A nanobody against a peptidase, edited one step at a time

The target is a peptidase, of which the chain shown may be a single domain. The binder is a nanobody of 112 residues, and both chains are numbered sequentially as shown, not by an antibody scheme.

Target sequence: MKFYLSSFKIGNEERKLIELTGNGNKKVAYINNALDFATDLERKNKSDIADVIELQRLGFSVDILDLKMYFHNHEGLKEKLDQYDVIWVRGGNSFVLAQAMRLSGFDEIIKKYYREKRDILYGGYSAGGCILGPTLKGIHLADEPEQKPYGNEHQAIWEGLCILDYVIVPHYKSDHKESNDMDRAIEFMIENKILFKALRDGEVLIIE

Starting nanobody sequence: EVQLVESGGGLVQAGGSLRLSCVASGILPEDYELAWYRQPPGNERDWVATIKGPYLVYADSVKGRFTVSRDNAKNTLYLQMNSLEPEDTATYYCWDWDNEIWGQGTLVTVSS

Co-folded model of the target and the binder:
Amino acid sequence: MKFYLSSFKIGNEERKLIELTGNGNKKVAYINNALDFATDLERKNKSDIADVIELQRLGFSVDILDLKMYFHNHEGLKEKLDQYDVIWVRGGNSFVLAQAMRLSGFDEIIKKYYREKRDILYGGYSAGGCILGPTLKGIHLADEPEQKPYGNEHQAIWEGLCILDYVIVPHYKSDHKESNDMDRAIEFMIENKILFKALRDGEVLIIE
Amino acid sequence: EVQLVESGGGLVQAGGSLRLSCVASGILPEDYELAWYRQPPGNERDWVATIKGPYLVYADSVKGRFTVSRDNAKNTLYLQMNSLEPEDTATYYCWDWDNEIWGQGTLVTVSS
């Protein structure tokens, strides 16, 4: 399993993203659930569509894949995801994303793909990269853990997927609304001995 | 001021087709983001499809059945709807993100 983990949007490594997918018309499953806490659905839709268009510009065939459709059908999600060459996970609230992944079984599918070394690319930005670490502790200073768009009975999930041994900290020293929150997140991680990698907007972590 | 007027709605049997039109009163630059939305009776407005330059994006529920297009010479946005289902029953609106303006809507009713 390969990874393309951007601080924000596609970032500055577009040529590498294309090369990692093996030149050609590749199918992307675009996971939009990190913004499911948003109440302005028109702005959420515009933001999702902008991401899809940027992937289309690079030559990808993109389907929006809403994990909510699979909260009671984990096997159906597996069958659906098996049809894609790329999984692209958008930014938003990491805790909301974690809830959607757990409720749909997406988290277990990605872990299985990683253990089996499946020939698939996991790509994403911001929360889409943060979720791969061991914990969301520190990220809670930027992302609200008590956002519960799928029901108040669901407790916040603080564990990441544990695919990475460190927490990705996006928007580091960047012209972004959350940049100051990420300074506090880094201070928290230092004090609590949590290993992290900071990414400035435009920067991308590639793992082959 | 740009105004948008939808037309082409009506009653159609399941499995049928309709073509909706959205005519603008002024020039719509090709790089403007234009969209179709729909509002089912008693429900919130749902995004259907978007066109921006050469790029087309569809909601999962309509992908493969609906096609969005434009005719720049006529300042017109189209929605070709095929294989219609009762769940497609709604008032259909065109939306211009750049001018921030809605059309008045056209009703589509799909009977079983």

The starting nanobody sat mainly on helical segments of the target, touching E42, N45, K46, I49, V52, I53, Q56 and R57, with an edge reaching the strand residues V62, D63 and I64. The interface was greasy at its center and charged at its rim. In CDR2 of the binder, T50 lay against target I49, V57 against I49, V52 and I53, and K52 against I53. Y55 covered I53, Q56 and R57, while the backbone of L56 hydrogen-bonded to Q56. Framework W47 rested on N45, I49 and I64. Toward the other end, E33 in CDR1 formed a salt bridge with target K46, W97 in CDR3 lay on E42 and K46, and framework W102 touched E42. Framework K63 paired with D63 and hydrogen-bonded to the backbone of V62.

Both the structures and the changes in binding described here come from computational models of the complex, not from laboratory measurement. Each step was compared with the working design, meaning the best version so far.

The first step made two edits in CDR2: T to I at position 50 and V to I at position 57. The old T50 touched target I49, and the old V57 touched I49, V52 and I53. The predicted effect was strongly negative, and the starting nanobody remained the working design. Both isoleucines kept the contacts of the residues they replaced, but elsewhere the binder lost the E33 salt bridge, the K63 hydrogen bond to V62 and the W102 contact with E42. Perhaps the added bulk disturbed the fit, though the pair cannot show which edit mattered more.

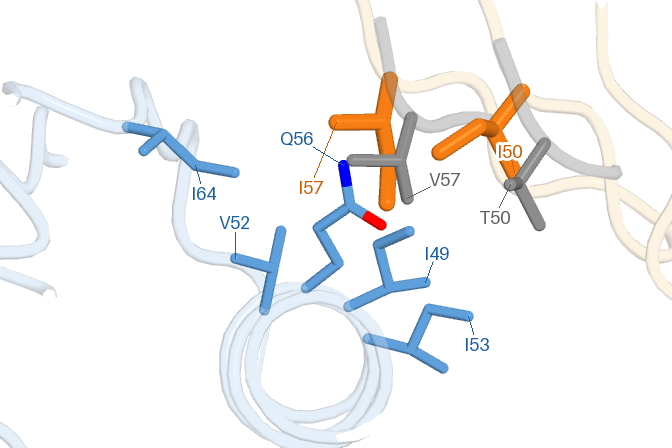
T to I at position 50 and V to I at position 57, near target I49, V52, I53, Q56 and I64; the old side chains are gray, the new ones orange and the target's residues blue. Each close-up shows one of several predicted models, with close polar atoms joined by dashes; some don't hold up in repeat predictions, and the text doesn't count them.

The second step made two edits in CDR1: L to I at position 28 and E to M at position 33. L28 had no steady contact with the target, whereas E33 held the salt bridge with K46. Predicted affinity increased, and both edits were carried forward. I28 still touched nothing steadily, while M33 lay against K46 and I49. A likely reason is that an uncharged, flexible side chain suits the greasy surface beside I49, and that this outweighed the lost charge pairing. The step alone could not divide the gain between the two positions.

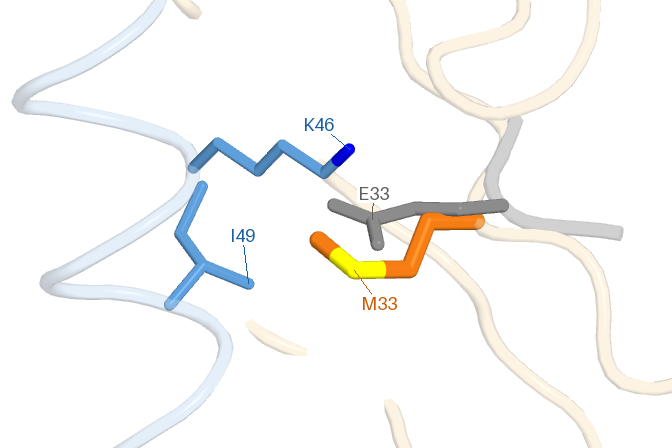
E to M at position 33, with target K46 and I49.

The third step changed M to E at position 33, leaving I28 in place. M33 had been packed against K46 and I49. The modelled interaction got weaker, so M33 stayed in the working design. E33 recovered its salt bridge with K46, but lost the contact with I49, and binder residues Y37 and W102 no longer touched E42. With position 28 unchanged, this step isolates position 33: in this setting, methionine was predicted to serve better than glutamate, even though glutamate had an opposite charge to pair with.

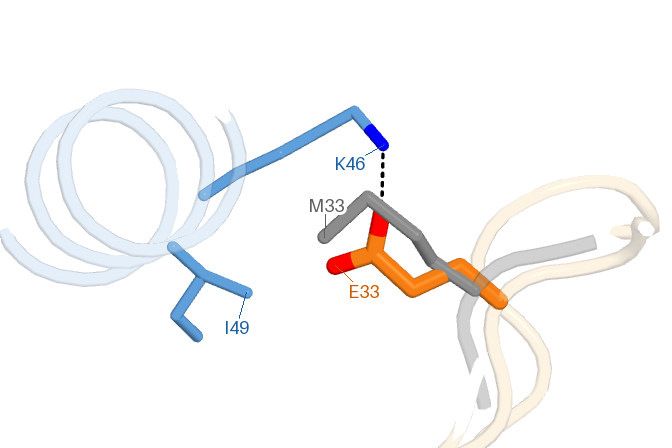
M to E at position 33, with target K46 and I49.

The fourth step changed Y to H at position 32, also in CDR1. Y32 had no steady contact with the target. Predicted affinity was essentially unchanged, and Y32 was kept. H32 made no steady contact either, which probably explains why the swap mattered so little.

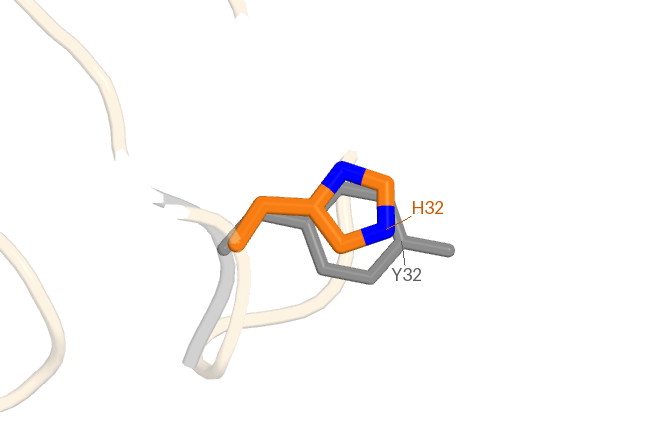
Y to H at position 32, with no target residue close enough to be drawn.

The fifth step returned to CDR2 with Y to W at position 55 and V to G at position 57. Y55 had covered I53, Q56 and R57, and V57 had filled the space beside I49, V52 and I53. Predicted affinity was far lower, and neither edit was kept. The model found no dependable placement for the altered binder, so new contacts cannot be read. Glycine has no side chain to offer the greasy patch, which may have contributed, but the larger tryptophan changed at the same time and the blame cannot be divided.

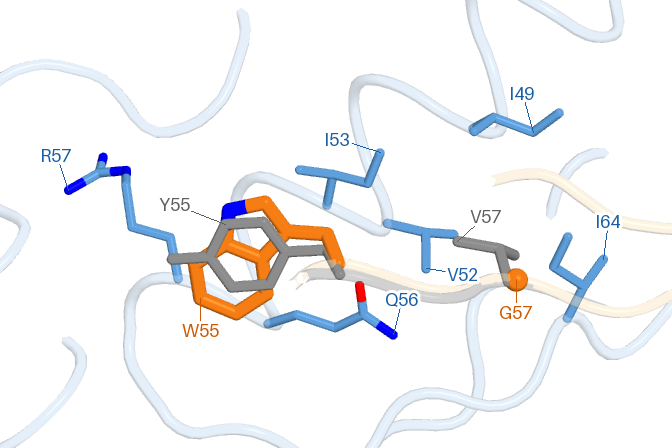
Y to W at position 55 and V to G at position 57, laid onto the earlier design's pose, with target I49, V52, I53, Q56, R57 and I64.

The sixth step changed L to A at position 56, between those two residues. L56 met the target through its backbone, which hydrogen-bonded to Q56. The edit left the predicted affinity about where it was, and L56 was retained. A56 kept the same backbone hydrogen bond, although M33 lost its contact with K46 and W102 its contact with E42. Since the bond does not come from the side chain, trimming that side chain probably cost little.

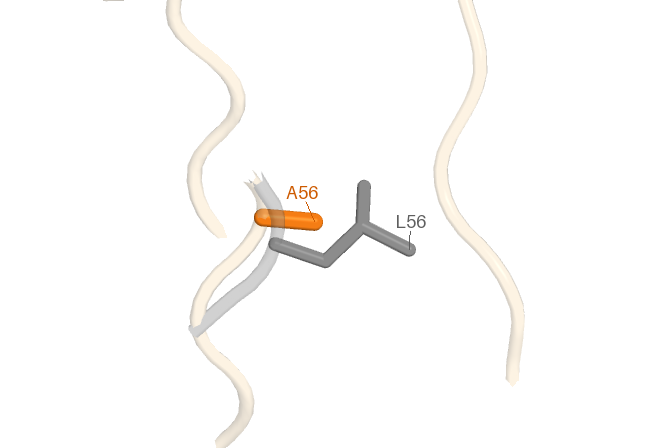
L to A at position 56, with no target residue close enough to be drawn.

The seventh step made two neighboring edits: Y to E at position 55 and L to Y at position 56. The old Y55 lay over I53, Q56 and R57, and L56 supplied its backbone hydrogen bond to Q56. The modelled interaction became much weaker, and the working design did not change. No reliable placement emerged, so the contacts of E55 and Y56 are unknown. One plausible cause is the loss of an aromatic ring over I53, for which a charged glutamate is a poor substitute, but Y56 may have played a part.

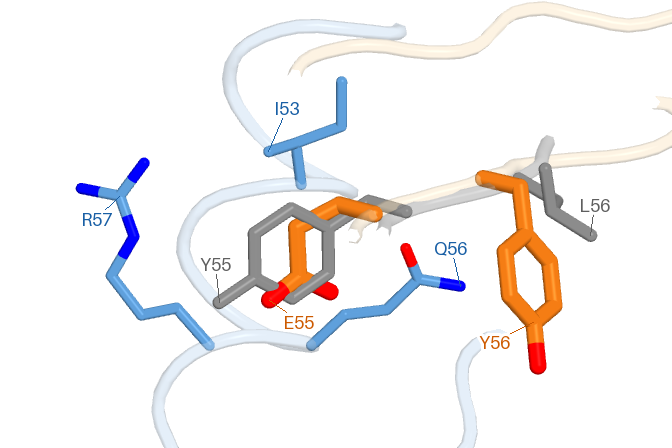
Y to E at position 55 and L to Y at position 56, with target I53, Q56 and R57.

The eighth step combined Y to K at position 55 with W to I at position 97. Y55 covered I53, Q56 and R57; W97, in CDR3, now lay on N45, K46 and I49 in the working design. The predicted effect was strongly negative, and both aromatic residues stayed. Again the model gave no trustworthy placement. Two aromatic rings were removed at once, and K55 would also bring positive charge toward R57; either could have hurt, and the step does not separate them.

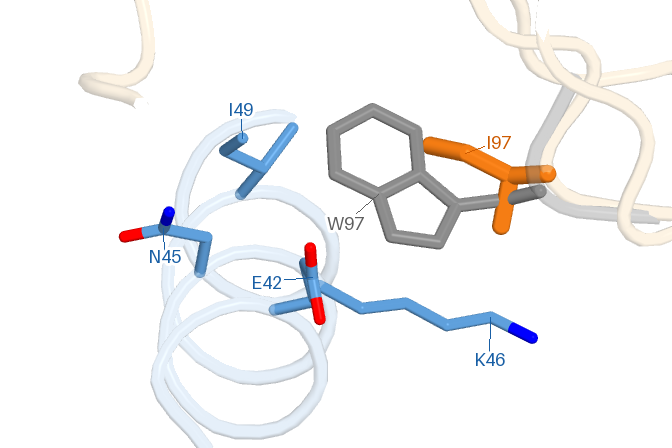
W to I at position 97, laid onto the earlier design's pose, with target E42, N45, K46 and I49.

The ninth step changed T to V at position 50, in CDR2. T50 touched I49. Predicted affinity rose, and V50 entered the working design. V50 still lay against I49, while M33 gained a contact with A50 of the target. Binder D60 also came close to target D63, a pairing of like charges that would not be expected to help. The gain probably reflects valine's apolar side chain, which is similar in size to threonine's but better matched to isoleucine.

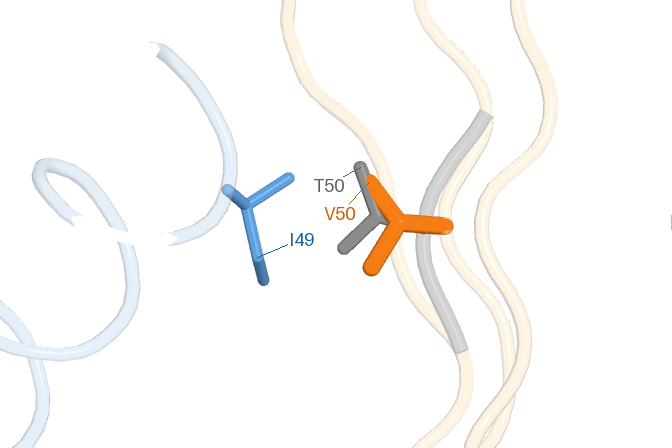
T to V at position 50, with target I49.

The tenth step changed N to R at position 99 in CDR3. N99 had no steady contact with the target. The prediction barely moved, and N99 was kept. R99 found no steady partner either, so its added positive charge seems to have had little to act on.

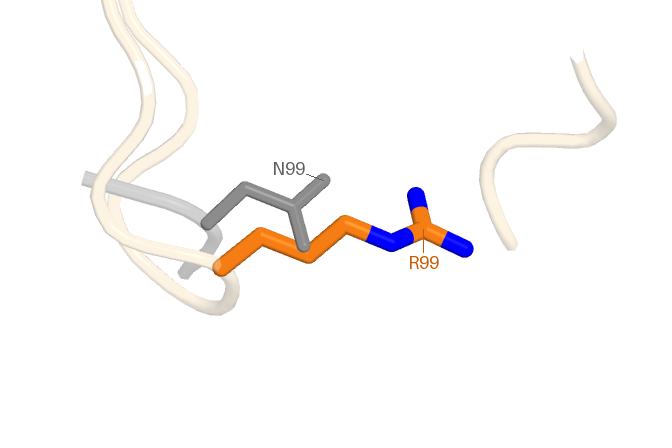
N to R at position 99, with no target residue close enough to be drawn.

The eleventh step changed Y to M at position 55, this time with nothing else altered. Y55 touched I53, Q56 and R57. Predicted affinity decreased, and the tyrosine stayed. M55 still reached I53 and Q56 but no longer R57, and M33 lost its contact with A50. Methionine is apolar but not aromatic, so the loss suggests that the flat ring contributes something that greasiness alone does not replace.

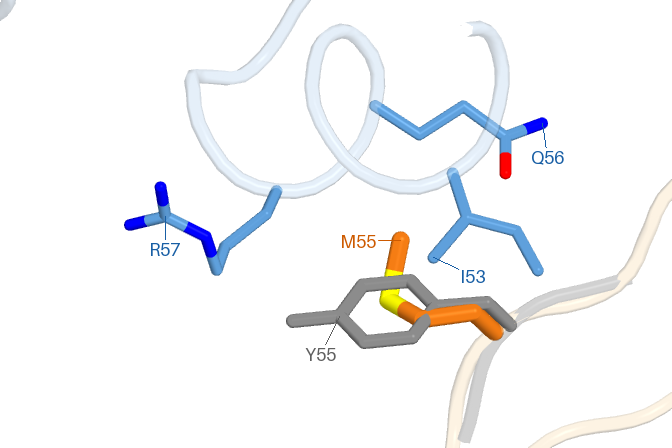
Y to M at position 55, with target I53, Q56 and R57.

The twelfth step changed Y to F at the same position 55, where the tyrosine covered I53, Q56 and R57. The modelled interaction was about as strong as before, and Y55 remained in place. F55 kept all three contacts. The ring was preserved and only the hydroxyl removed, so the hydroxyl appears to matter little here.

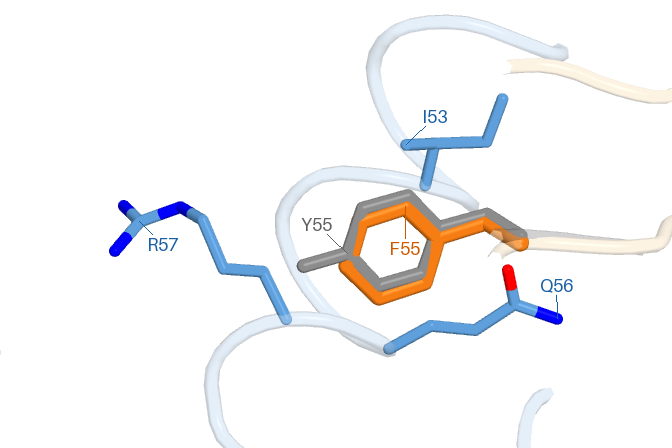
Y to F at position 55, with target I53, Q56 and R57.

The thirteenth step made two edits to alanine, V to A at position 57 and D to A at position 98. V57 lay on I49, V52 and I53, and D98, in CDR3, formed a salt bridge with K46. The result was a large predicted loss of affinity, and both original residues were kept. The binder had no dependable modelled placement. The edits removed apolar bulk at one site and a negative charge at the other; both losses are plausible causes, but their shares are unknown.

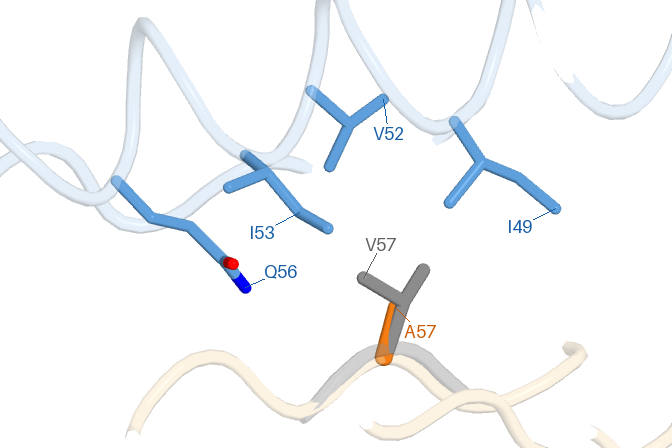
V to A at position 57, laid onto the earlier design's pose, with target I49, V52, I53 and Q56.

The fourteenth step paired M to E at position 33 with W to F at position 97. M33 lay on K46, I49 and A50. W97 touched N45, K46 and I49, and its side chain hydrogen-bonded to the backbone of E42. Predicted affinity fell sharply, and neither edit was carried forward. E33 made only faint contact with K46, I49 and I53, and F97 kept only K46. V57 also lost I49, although K63 regained its hydrogen bond to the backbone of V62. A charged residue facing a largely apolar surface may be part of the reason, but the pair alone does not say what F97 contributed.

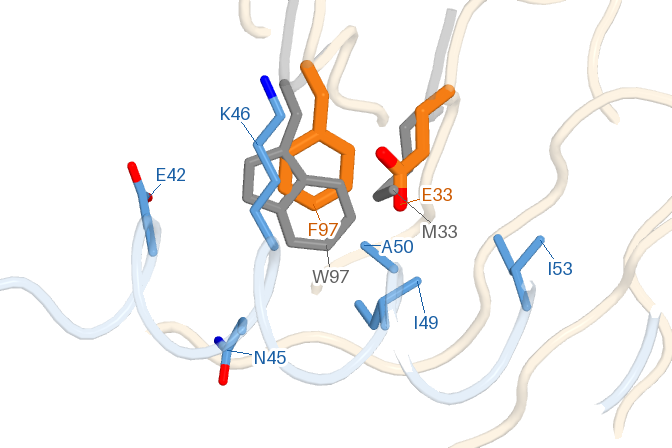
M to E at position 33 and W to F at position 97, with target E42, N45, K46, I49, A50 and I53.

The fifteenth step made the W to F edit at position 97 by itself, with M33 in place. The tryptophan's contacts were those just described: N45, K46, I49 and the backbone of E42. The predicted effect was positive, and F97 joined the working design. F97 lay against E42, N45, K46 and I49, giving up the hydrogen bond but keeping an aromatic surface on the helix. A smaller ring may simply fit this site better. The contrast with the previous step points to E33, in combination with F97, as the source of that earlier loss.

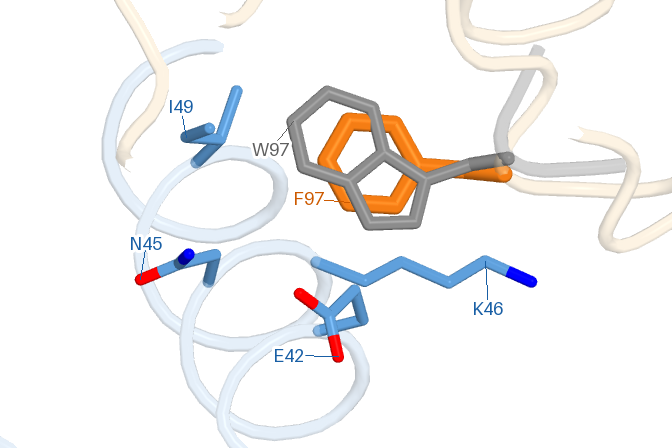
W to F at position 97, with target E42, N45, K46 and I49.

The sixteenth step changed V to A at position 50, where V50 touched I49. Predicted affinity was nearly the same, and V50 was kept. A50 of the binder still touched I49, Y37 gained a contact with E42, and K63 regained its hydrogen bond to the backbone of V62. Small apolar residues of either size seem to be tolerated here.

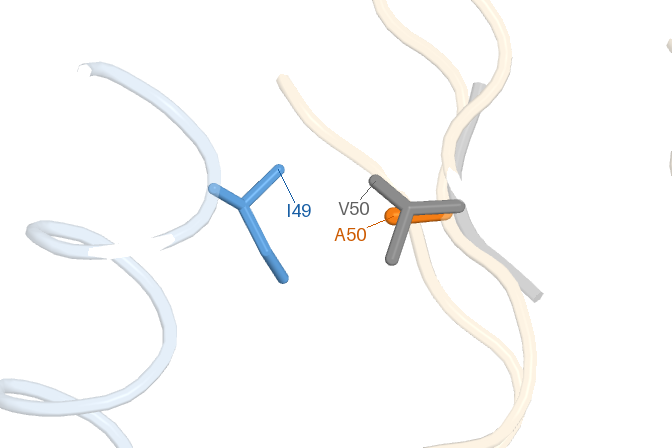
V to A at position 50, with target I49.

The seventeenth step made two CDR2 edits, V to T at position 50 and L to V at position 56. V50 lay on I49, and L56 hydrogen-bonded to Q56 through its backbone. The modelled interaction weakened, and the working design stood. T50 still touched I49 and V56 kept the backbone bond, but M33 lost A50 and F97 lost I49. The more polar threonine is a plausible cause, in keeping with the ninth step, though V56 was never tried alone.

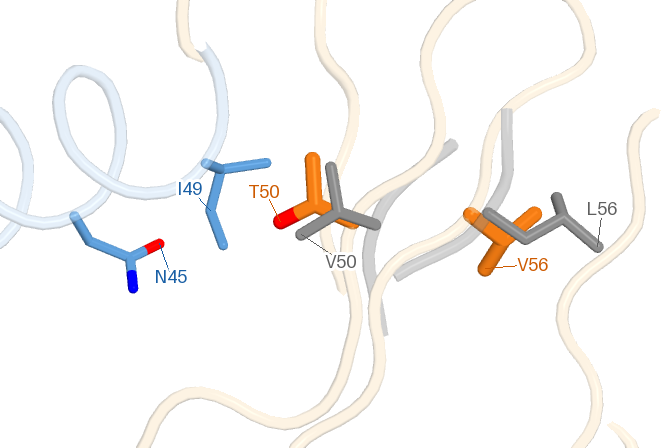
V to T at position 50 and L to V at position 56, with target N45 and I49.

The best design overall was therefore the one that emerged from the fifteenth step. It differs from the starting nanobody by L to I at position 28, E to M at position 33, T to V at position 50 and W to F at position 97, and its predicted affinity is far higher than the starting one's.

Final nanobody sequence: EVQLVESGGGLVQAGGSLRLSCVASGIIPEDYMLAWYRQPPGNERDWVAVIKGPYLVYADSVKGRFTVSRDNAKNTLYLQMNSLEPEDTATYYCWDFDNEIWGQGTLVTVSS

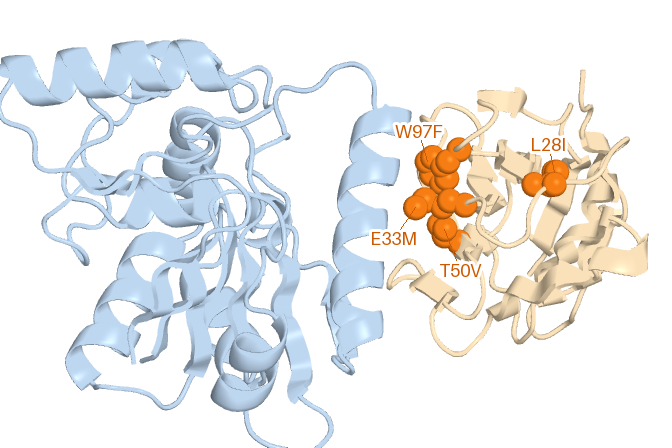
The whole final complex, with the target in pale blue, the binder in pale orange and the side chains that differ from the start as orange spheres.

What this target wants from a binder, as far as the predictions go, is an apolar and aromatic face laid along the helix around I49 and I53, with charges kept to the edges. Position 33 favors methionine over glutamate, which lost ground both alone and alongside F97 despite the nearby K46. Position 50 favors a small apolar side chain: valine did better than threonine, and alanine did about as well as valine. Isoleucine there was tried only together with a change at 57, so its own effect is open.

Position 55 favors an aromatic ring over I53, Q56 and R57. Tyrosine and phenylalanine were predicted to be equivalent and methionine poorer; tryptophan, glutamate and lysine appeared only in pairs that did badly. Position 97 also favors an aromatic residue, with phenylalanine ahead of tryptophan. Valine at 57 is worth keeping, since every pair that changed it fared much worse, though no edit there was tested alone. The same caution applies to D98 and its salt bridge with K46.

Position 56 contributes mainly through its backbone, so alanine was tolerated there. Positions 32 and 99 have no steady contact and offered no predicted gain in the edits tried, while the share of I28 remains unresolved. The predictions favor avoiding charge at position 33 and loss of the ring at 55, and they advise caution before changing 57.